The target is bacterial CMP-N,N'-diacetyllegionaminic acid synthase.

Target sequence: MNTSSTSLEASESRPKALAIITARGGSKRIPHKNVRDFCGKPIISYSIRAALASGVFDEVMVSTDEEAIADVAREYGACVPFLRSAETAGDYASTDDVIREVLLAYESRGQHFQRFCCIYPTAPFVTAQKLKTAMELLDKAESVMPVVPFSYPPQRGIILENGRIRRKYPEFLATRSQDLETMYHDCGQFYACRTDAFFRDSTTDVDDLLPMIMPEMEVQDIDTEEDWAIAELKFLHMKDGNPAP

Starting minibinder: SRDKRRAVERLFEWFIDSIRSLIAREIDYAARRLRRRRRRGRRGRDRYDDDDDRRGRRRGSPAGIIESLLARIEYLLEQAIFAFAEFLRAILS

The predicted pose of the binder on its target:
């Protein structure tokens, strides 16, 4: 029965953790996005390096459907023990579908991870310390969601009706901005979760969910060519004016 | 040898148990998807990874959910067979 390392042997040690970097090849808005040069290196390399440098993952892997992306990932020290299935490489697969496939593929190969962090491939501002903090918060909760405050309070929202402005929440018209309840939104970049909770609910968005409040300047979605250009300038500025940690 | 035979027997038991567990889990997942379809159940967060500009996964007909189940089982069996062969090669080498 016990001829190999199993989850029973792992229960006698610290929880095993997996970093999952999701990088399919079929990007439409920015061609070859996940391996495109960002400030001198393929952009995915920053996520790989942050995960490796954090010291909290027993394995750092890239889930991709393309061998070319897998080759770049391996060059920078990530594992790609299997490629992403055609089913989850399609346009309609969710991030949760990819996470589920990865975890089950490892389990089918005899490896179980009690915790994981899914990390965007285009997240050059994610640091080793952020990932370490997120994984440590899993000692207190089943899942961790990074959040930022809204830059403009949603309570001040307007809609456009018949060519006219209408305030969506007129009850807040007289409320001073400093008296409004601070509201936050999910900012992505990474999601940390306990594996058993993820399998229970088929999502990282479980009820036992802690926030990790992120500095607004350290979060950047990179979806367009303009985003890319802004992100590179920001990265170089931080490198020159705020030396790396 | 006797030690190698016992190791191969343990490996085969692991392989069978792994497949049984995998199939059971995938069937349960598909059943939950079918229930959510009927109940308009809780949606998971549909964050695209950064290489897909469409939101959401296919909300298939029952036939689509079953085809997805079969594709996932096939893929995962391939992973288990790969591991079995690698472990077997290690035992017999």
């Amino acid at each position: 029965m016990n001829t190999s390392s199993t989850s029973l042997e792992a229960s006698e040690s610290r929880p095993k953790a997996l970093a999952i970097i999701t990088a399919r090849g079929g990007s439409k808005r920015i061609p070859h996005k996940n391996v495109r040069d960002f400030c001198g290196k393929p952009i995915i390399s920053y996520s790989i390096r942050a995960a490796l440098a954090s010291g909290v993952f027993d394995e750092v892997m890239v889930s991709t459907d393309e061998e070319a992306i897998a080759d770049v990932a391996r060059e920078y020290g990530a594992c790609v023990p299997f490629l992403r299935s055609a089913e989850t490489a399609g346009d309609y697969a969710s991030t949760d579908d990819v996470i589920r496939e990865v975890l089950l593929a490892y389990e089918s190969r005899g490896q179980h991870f009690q915790r994981f962090c899914c990390i965007y491939p285009t997240a050059p501002f994610v640091t080793a310390q952020k990932l370490k903090t997120a994984m440590e918060l899993l000692d207190k909760a089943e899942s961790v969601m990074p959040v930022v405050p809204f830059s403009y309070p949603p309570q001040r929202g307007i809609i456009l009706e018949n060519g006219r402005i209408r305030r969506k929440y007129p009850e807040f018209l007289a409320t001073r901005s400093q008296d409004l309840e601070t509201m936050y939104h999910d900012c992505g970049q990474f999601y940390a979760c306990r594996t058993d909770a993820f399998f229970r609910d088929s999502t990282t968005d479980v009820d036992d969910l802690l926030p990790m409040i992120m500095p607004e300047m350290e979060v950047q979605d990179i979806d367009t060519e303009e985003d890319w250009a802004i992100a590179e300038l920001k990265f170089l500025h931080m490198k020159d004016g705020n030396p790396a940690p | 040898s006797r030690d190698k035979r016992r190791a191969v027997e343990r490996l085969f038991e692991w392989f069978i148990d792994s497949i049984r567990s995998l199939i059971a889990r995938e069937i349960d997942y598909a059943a939950r998807r079918l229930r959510r379809r009927r109940r308009r159940g809780r949606r998971g967060r549909d964050r695209y990874d950064d290489d897909d500009d469409r939101r959401g996964r296919r909300r298939g007909s029952p036939a689509g959910i079953i085809e997805s189940l079969l594709a996932r089982i096939e893929y995962l069996l391939e992973q288990a067979i790969f591991a079995f062969a690698e472990f077997l090669r290690a035992i017999l080498s």

All structures and outcomes here are computed predictions about the binding interface, not measurements.

## Trial 1: Two isoleucines

With D46->N + R47->I + L76->I, predicted affinity falls relative to the starting design, our first reference. Binder loop residue R47 hydrogen-bonds to target T95 and rests against target Y191; isoleucine does neither. On helix 4, L76 touches target L104 and A105, while I76, which branches closer to the backbone, reaches only L104. Either loss could contribute.

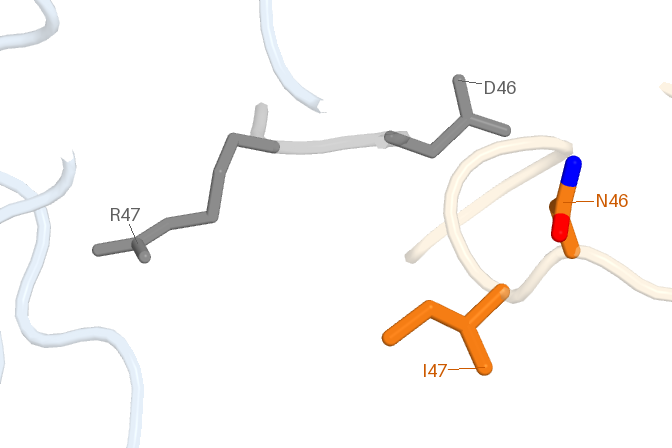
R47->I and D46->N with the old binder overlaid on the new pose, old side chains gray and new ones orange; target residues, blue in other close-ups, are too distant to draw. Dashes in these pictures mark polar contacts in a single prediction; the discussion ignores those that don't recur across predictions.

## Trial 2: Replacing three arginines

R32->M + R45->E + L69->A + R72->Q is predicted to bind more tightly and becomes the reference. On helix 4, R72 holds a positive charge near target R100, whereas neutral Q72 hydrogen-bonds to target S85 and E101. Trading repulsion for hydrogen bonds is a plausible cause, though it is not tested alone. The gain comes even as the binder shifts and its residues 32, 45 and 47 lose polar bonds to the target.

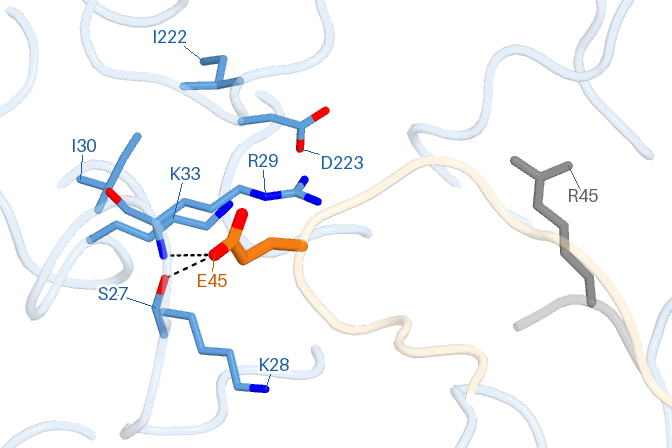
R45->E near target K28, R29 and K33, with the old binder overlaid on the new pose.

## Trial 3: Tryptophan and glycine on helix 4

Predicted binding is much weaker with R47->H + R59->T + Y75->W + A80->G. The larger W75 ring touches more of the target but lacks tyrosine's hydrogen bond to the target L83 backbone. G80 has no methyl group to rest on target S108, and T59, on helix 3, gives up arginine's salt bridge to target D97.

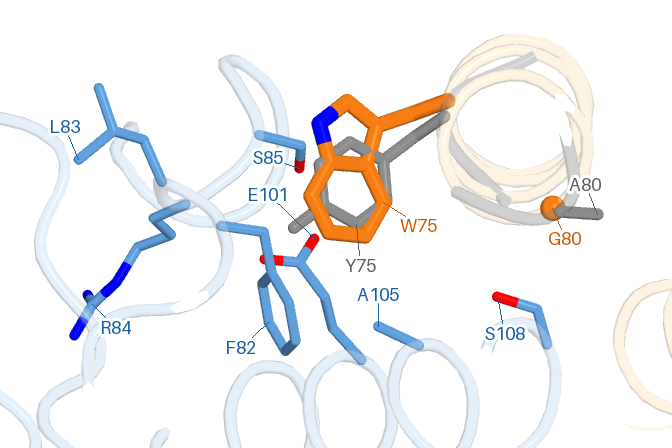
Y75->W and A80->G beside target L83, S85, E101 and S108.

## Trial 4: An aromatic ring on helix 3

R42->M + R59->W + A71->N leaves predicted affinity about level, so the reference stays. W59 loses the salt bridge to target D97, while N71 gains a hydrogen bond to target E87. The two may cancel, or neither may matter much.

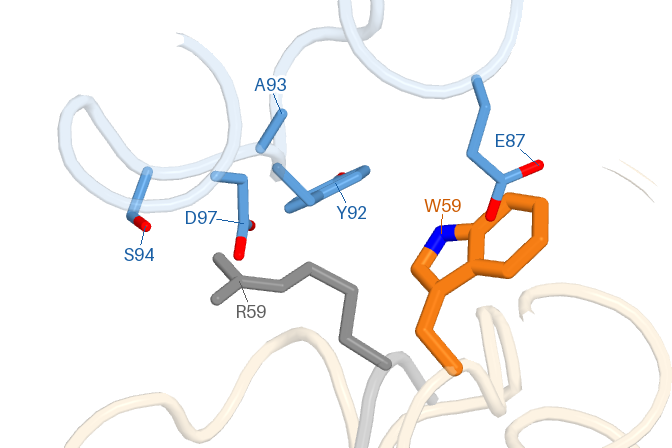
R59->W near target Y92 and D97.

## Trial 5: Larger residues at 79 and 83

The calculation disfavors R25->K + Y48->E + Q79->R + A83->W. On helix 1, K25 preserves the salt bridge to target E107. On helix 4, Q79 fits against target F82, A105 and R109 and hydrogen-bonds to the last, but R79 keeps only target F82. A neutral amide probably suits a site beside arginine better than another positive charge does.

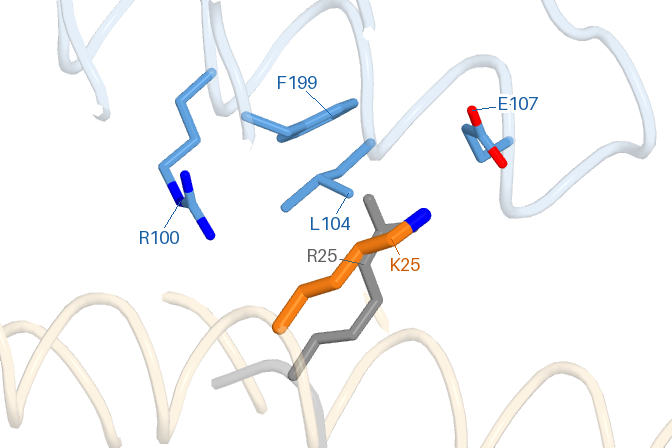
R25->K among target R100, L104, E107 and F199.

## Trial 6: Positive charges at 72 and 76

With R43->H + Q72->R + L76->K, predicted affinity falls sharply. The binder cannot be placed reliably, so its new contacts are unknown. The old ones suggest two problems: arginine returns near target R100, and lysine brings a charge to the nonpolar patch at target L104 and A105.

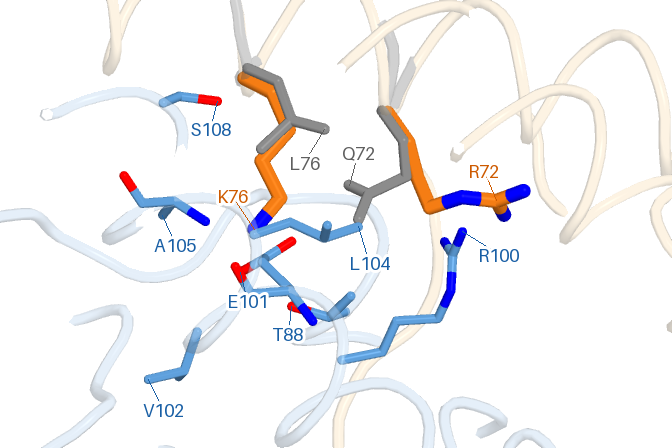
L76->K and Q72->R overlaid on the reference pose, near target R100, E101, L104 and A105.

## Trial 7: Rearranging acidic residues

Y29->E + E45->V + D46->S + D50->E is strongly disfavored by the calculation, which finds no dependable binding arrangement. Of the replaced residues, only Y29 on helix 1 has a stable contact, lying against target R100. Its ring may offer packing that glutamate cannot, despite the opposite charges.

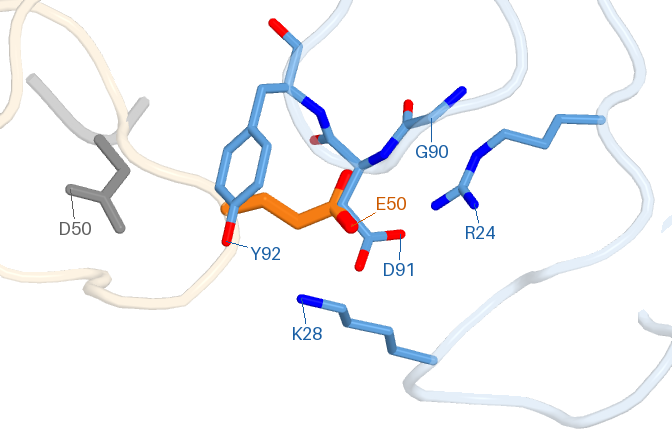
D50->E overlaid on the reference pose, near target R24, K28 and Y92.

## Trial 8: Alanine at 76

The R42->D + E45->Q + R47->Q + L76->A variant is predicted to bind far more weakly. Binder positions 42, 45 and 47 have no lasting target contact before or after, which points to 76. Alanine makes a backbone hydrogen bond to target S108 but loses leucine's hydrophobic packing against target L104 and A105.

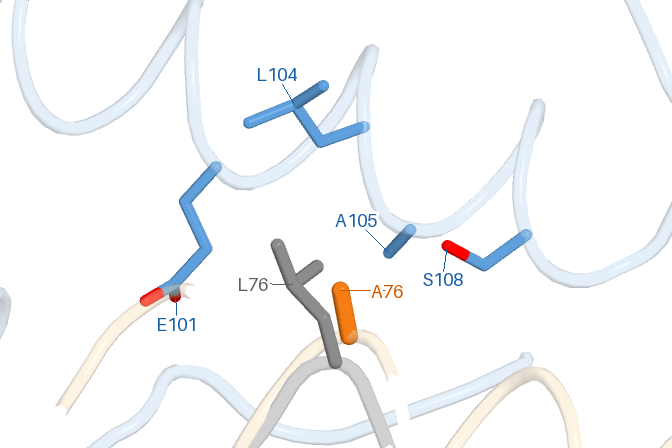
L76->A facing target L104, A105 and S108.

## Trial 9: Adding three arginines

Predicted binding is weaker for E45->R + A80->R + F82->R. R80 still touches target S108, but the binder's F82 ring lies against target R109, and R82 leaves that contact. Binder Q79 also loses its packing there. Repulsion from target R109 may be responsible.

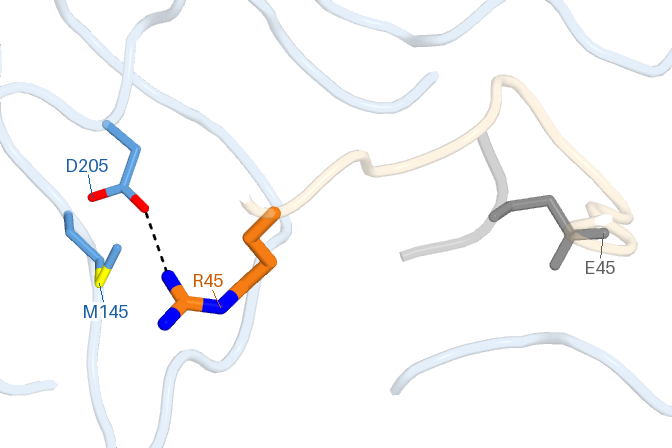
E45->R near target M145 and D205, with the old binder overlaid on the new pose.

## Trial 10: Changing side-chain lengths

E26->D + D53->G + A80->L sends predicted affinity steeply down, with no trustworthy placement to inspect. In the reference, E26 on helix 1 forms a salt bridge with target R100, and A80 sits against target S108. Aspartate may fall short of its partner, or leucine may crowd the interface; this trial cannot tell which.

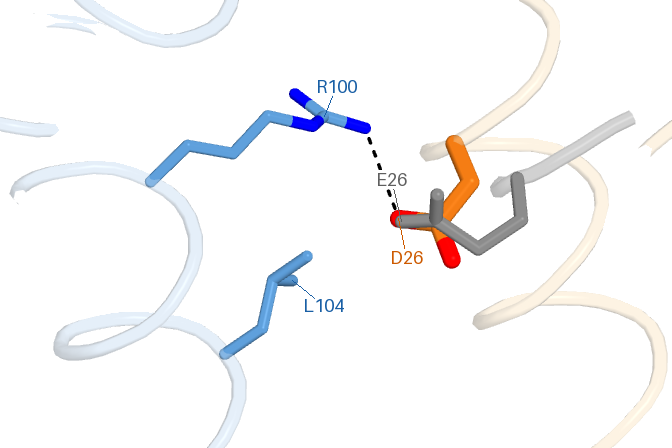
E26->D beside target R100 and L104.

## Trial 11: Proline, glycine and methionine

With R40->P + A71->G + A83->M, the design is predicted to bind more weakly. M83 touches target R109 just as alanine does, and G71 loses only a glancing contact with target E87. Proline and glycine tend to destabilize helices, which may explain why the binder shifts, separating its R59 from target D97 and bringing its R54 near the like charge of target R24.

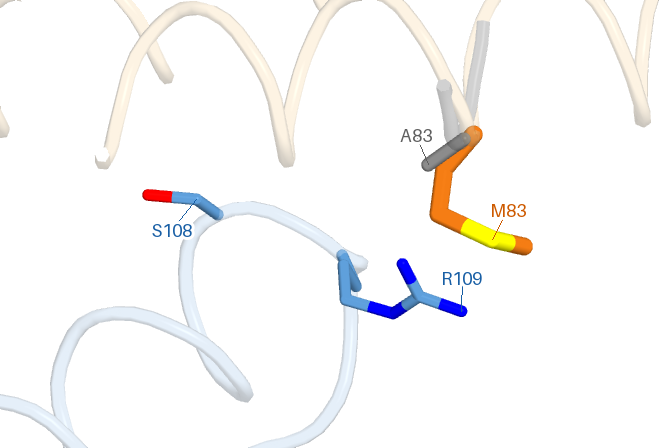
A83->M beside target S108 and R109.

## Trial 12: Leucine at 75

The calculation heavily disfavors R43->M + R47->D + D50->Y + Y75->L and cannot settle on a bound arrangement. Only Y75 among these residues steadily engages the target in the reference. Losing its ring against target S85 and E101, along with its hydrogen bond, is the likeliest explanation.

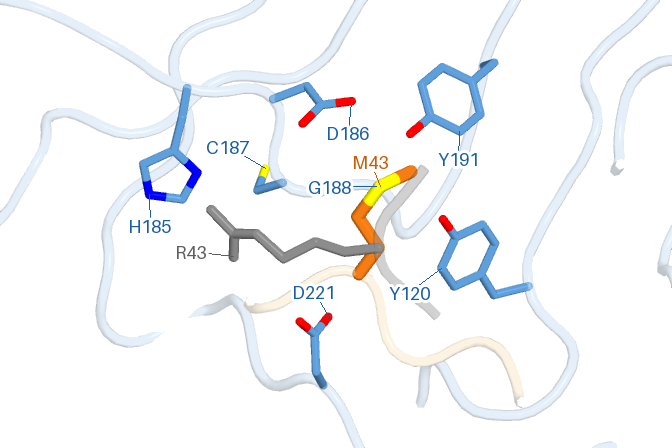
R43->M near target H185, D186 and Y191.

## Trial 13: Proline at 79

Predicted affinity falls a long way with E45->K + Q79->P + F87->L. P79 still touches target R109 but loses glutamine's hydrogen bond to it and its contacts with target F82 and A105. Binder F82 and A83 also leave target R109, consistent with proline distorting helix 4.

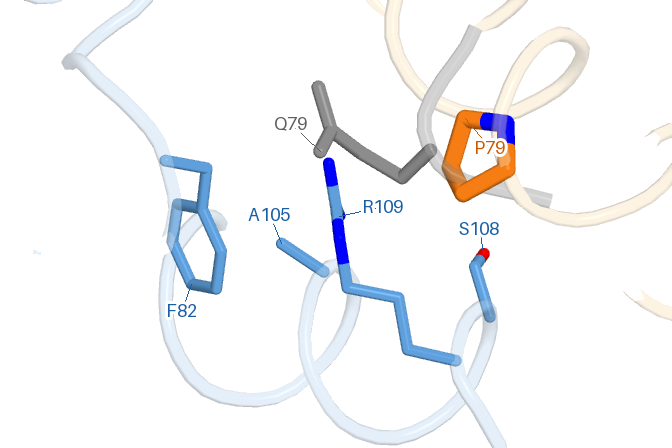
Q79->P among target F82, A105, S108 and R109.

## Trial 14: Threonine on helix 1

S18->T + R37->A + G60->N is favored by the calculation, and all three mutations enter the reference. S18 has no stable target contact, but threonine, with its extra methyl group, meets target S108, as binder L22 now does too. Positions 37 and 60 stay out of contact, so the added packing is the probable, though unisolated, cause.

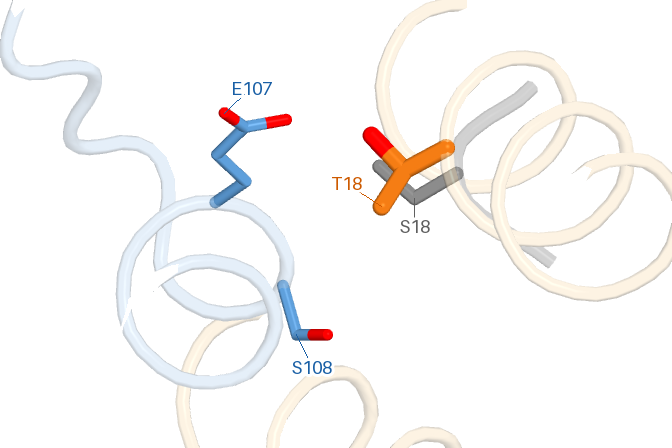
S18->T beside target E107 and S108.

## Trial 15: Two aromatic positions

Predicted binding is essentially unchanged by R39->E + Y75->F + F82->Q, and the reference stands. F75 loses the hydrogen bond to target L83 but still covers target S85 and E101, suggesting that the ring matters more than the hydroxyl. Q82 trades packing for a hydrogen bond to target R109, which also gains a salt bridge from binder E86, so compensation is possible.

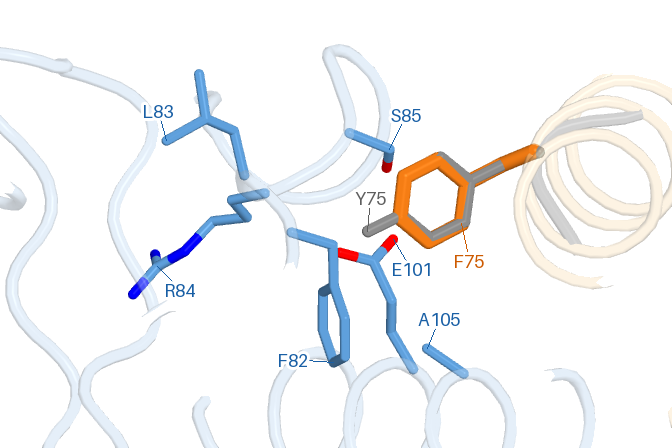
Y75->F near target L83, S85 and E101.

## Trial 16: Arginines along helix 4

E45->R + Q72->R + A80->R + F87->R is predicted to bind much more weakly. R72 again exchanges hydrogen bonds to target S85 and E101 for a place near positively charged target R100. R80 and R87 add hydrogen bonds, apparently too little to offset this and the departure of binder T18 and L22 from target S108.

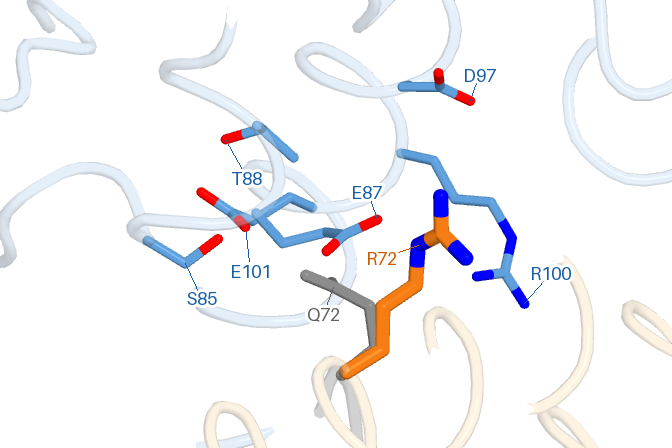
Q72->R near target S85, R100 and E101.

## What this target wants

The best design comes from trial 14, with predicted binding far stronger than at the start. It carries S18->T + R32->M + R37->A + R45->E + G60->N + L69->A + R72->Q.

Final sequence: SRDKRRAVERLFEWFIDTIRSLIAREIDYAAMRLRRARRRGRRGEDRYDDDDDRRGRRRNSPAGIIESALAQIEYLLEQAIFAFAEFLRAILS

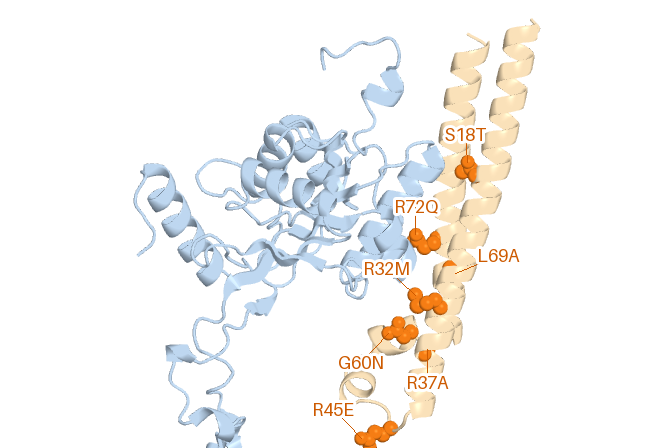
The final complex, with the target pale blue, the binder pale orange and side chains that differ from the start as orange spheres.

The predictions favor a binder whose helices 1 and 4 grip the target helix running through R100 to R109. Because mutations come in groups, individual preferences remain inferences. On helix 4, they favor neutral, polar Q72 for target S85 and E101, a tyrosine or phenylalanine ring at 75, and leucine at 76 for target L104 and A105. Further along, Q79 bonds to target R109, small alanines suit 80 and 83, and 82 appears to accept phenylalanine or glutamine.

On helix 1, the favored design sets W14, T18 and L22 against target S108, pairs positive R25 with target E107, and meets target R100 with E26 and the Y29 ring. The salt bridge from binder R59 seems replaceable.

The predictions disfavor positive charges facing target R100 or R109, a shortened, beta-branched or charged residue at binder position 76, and proline within the binding helices.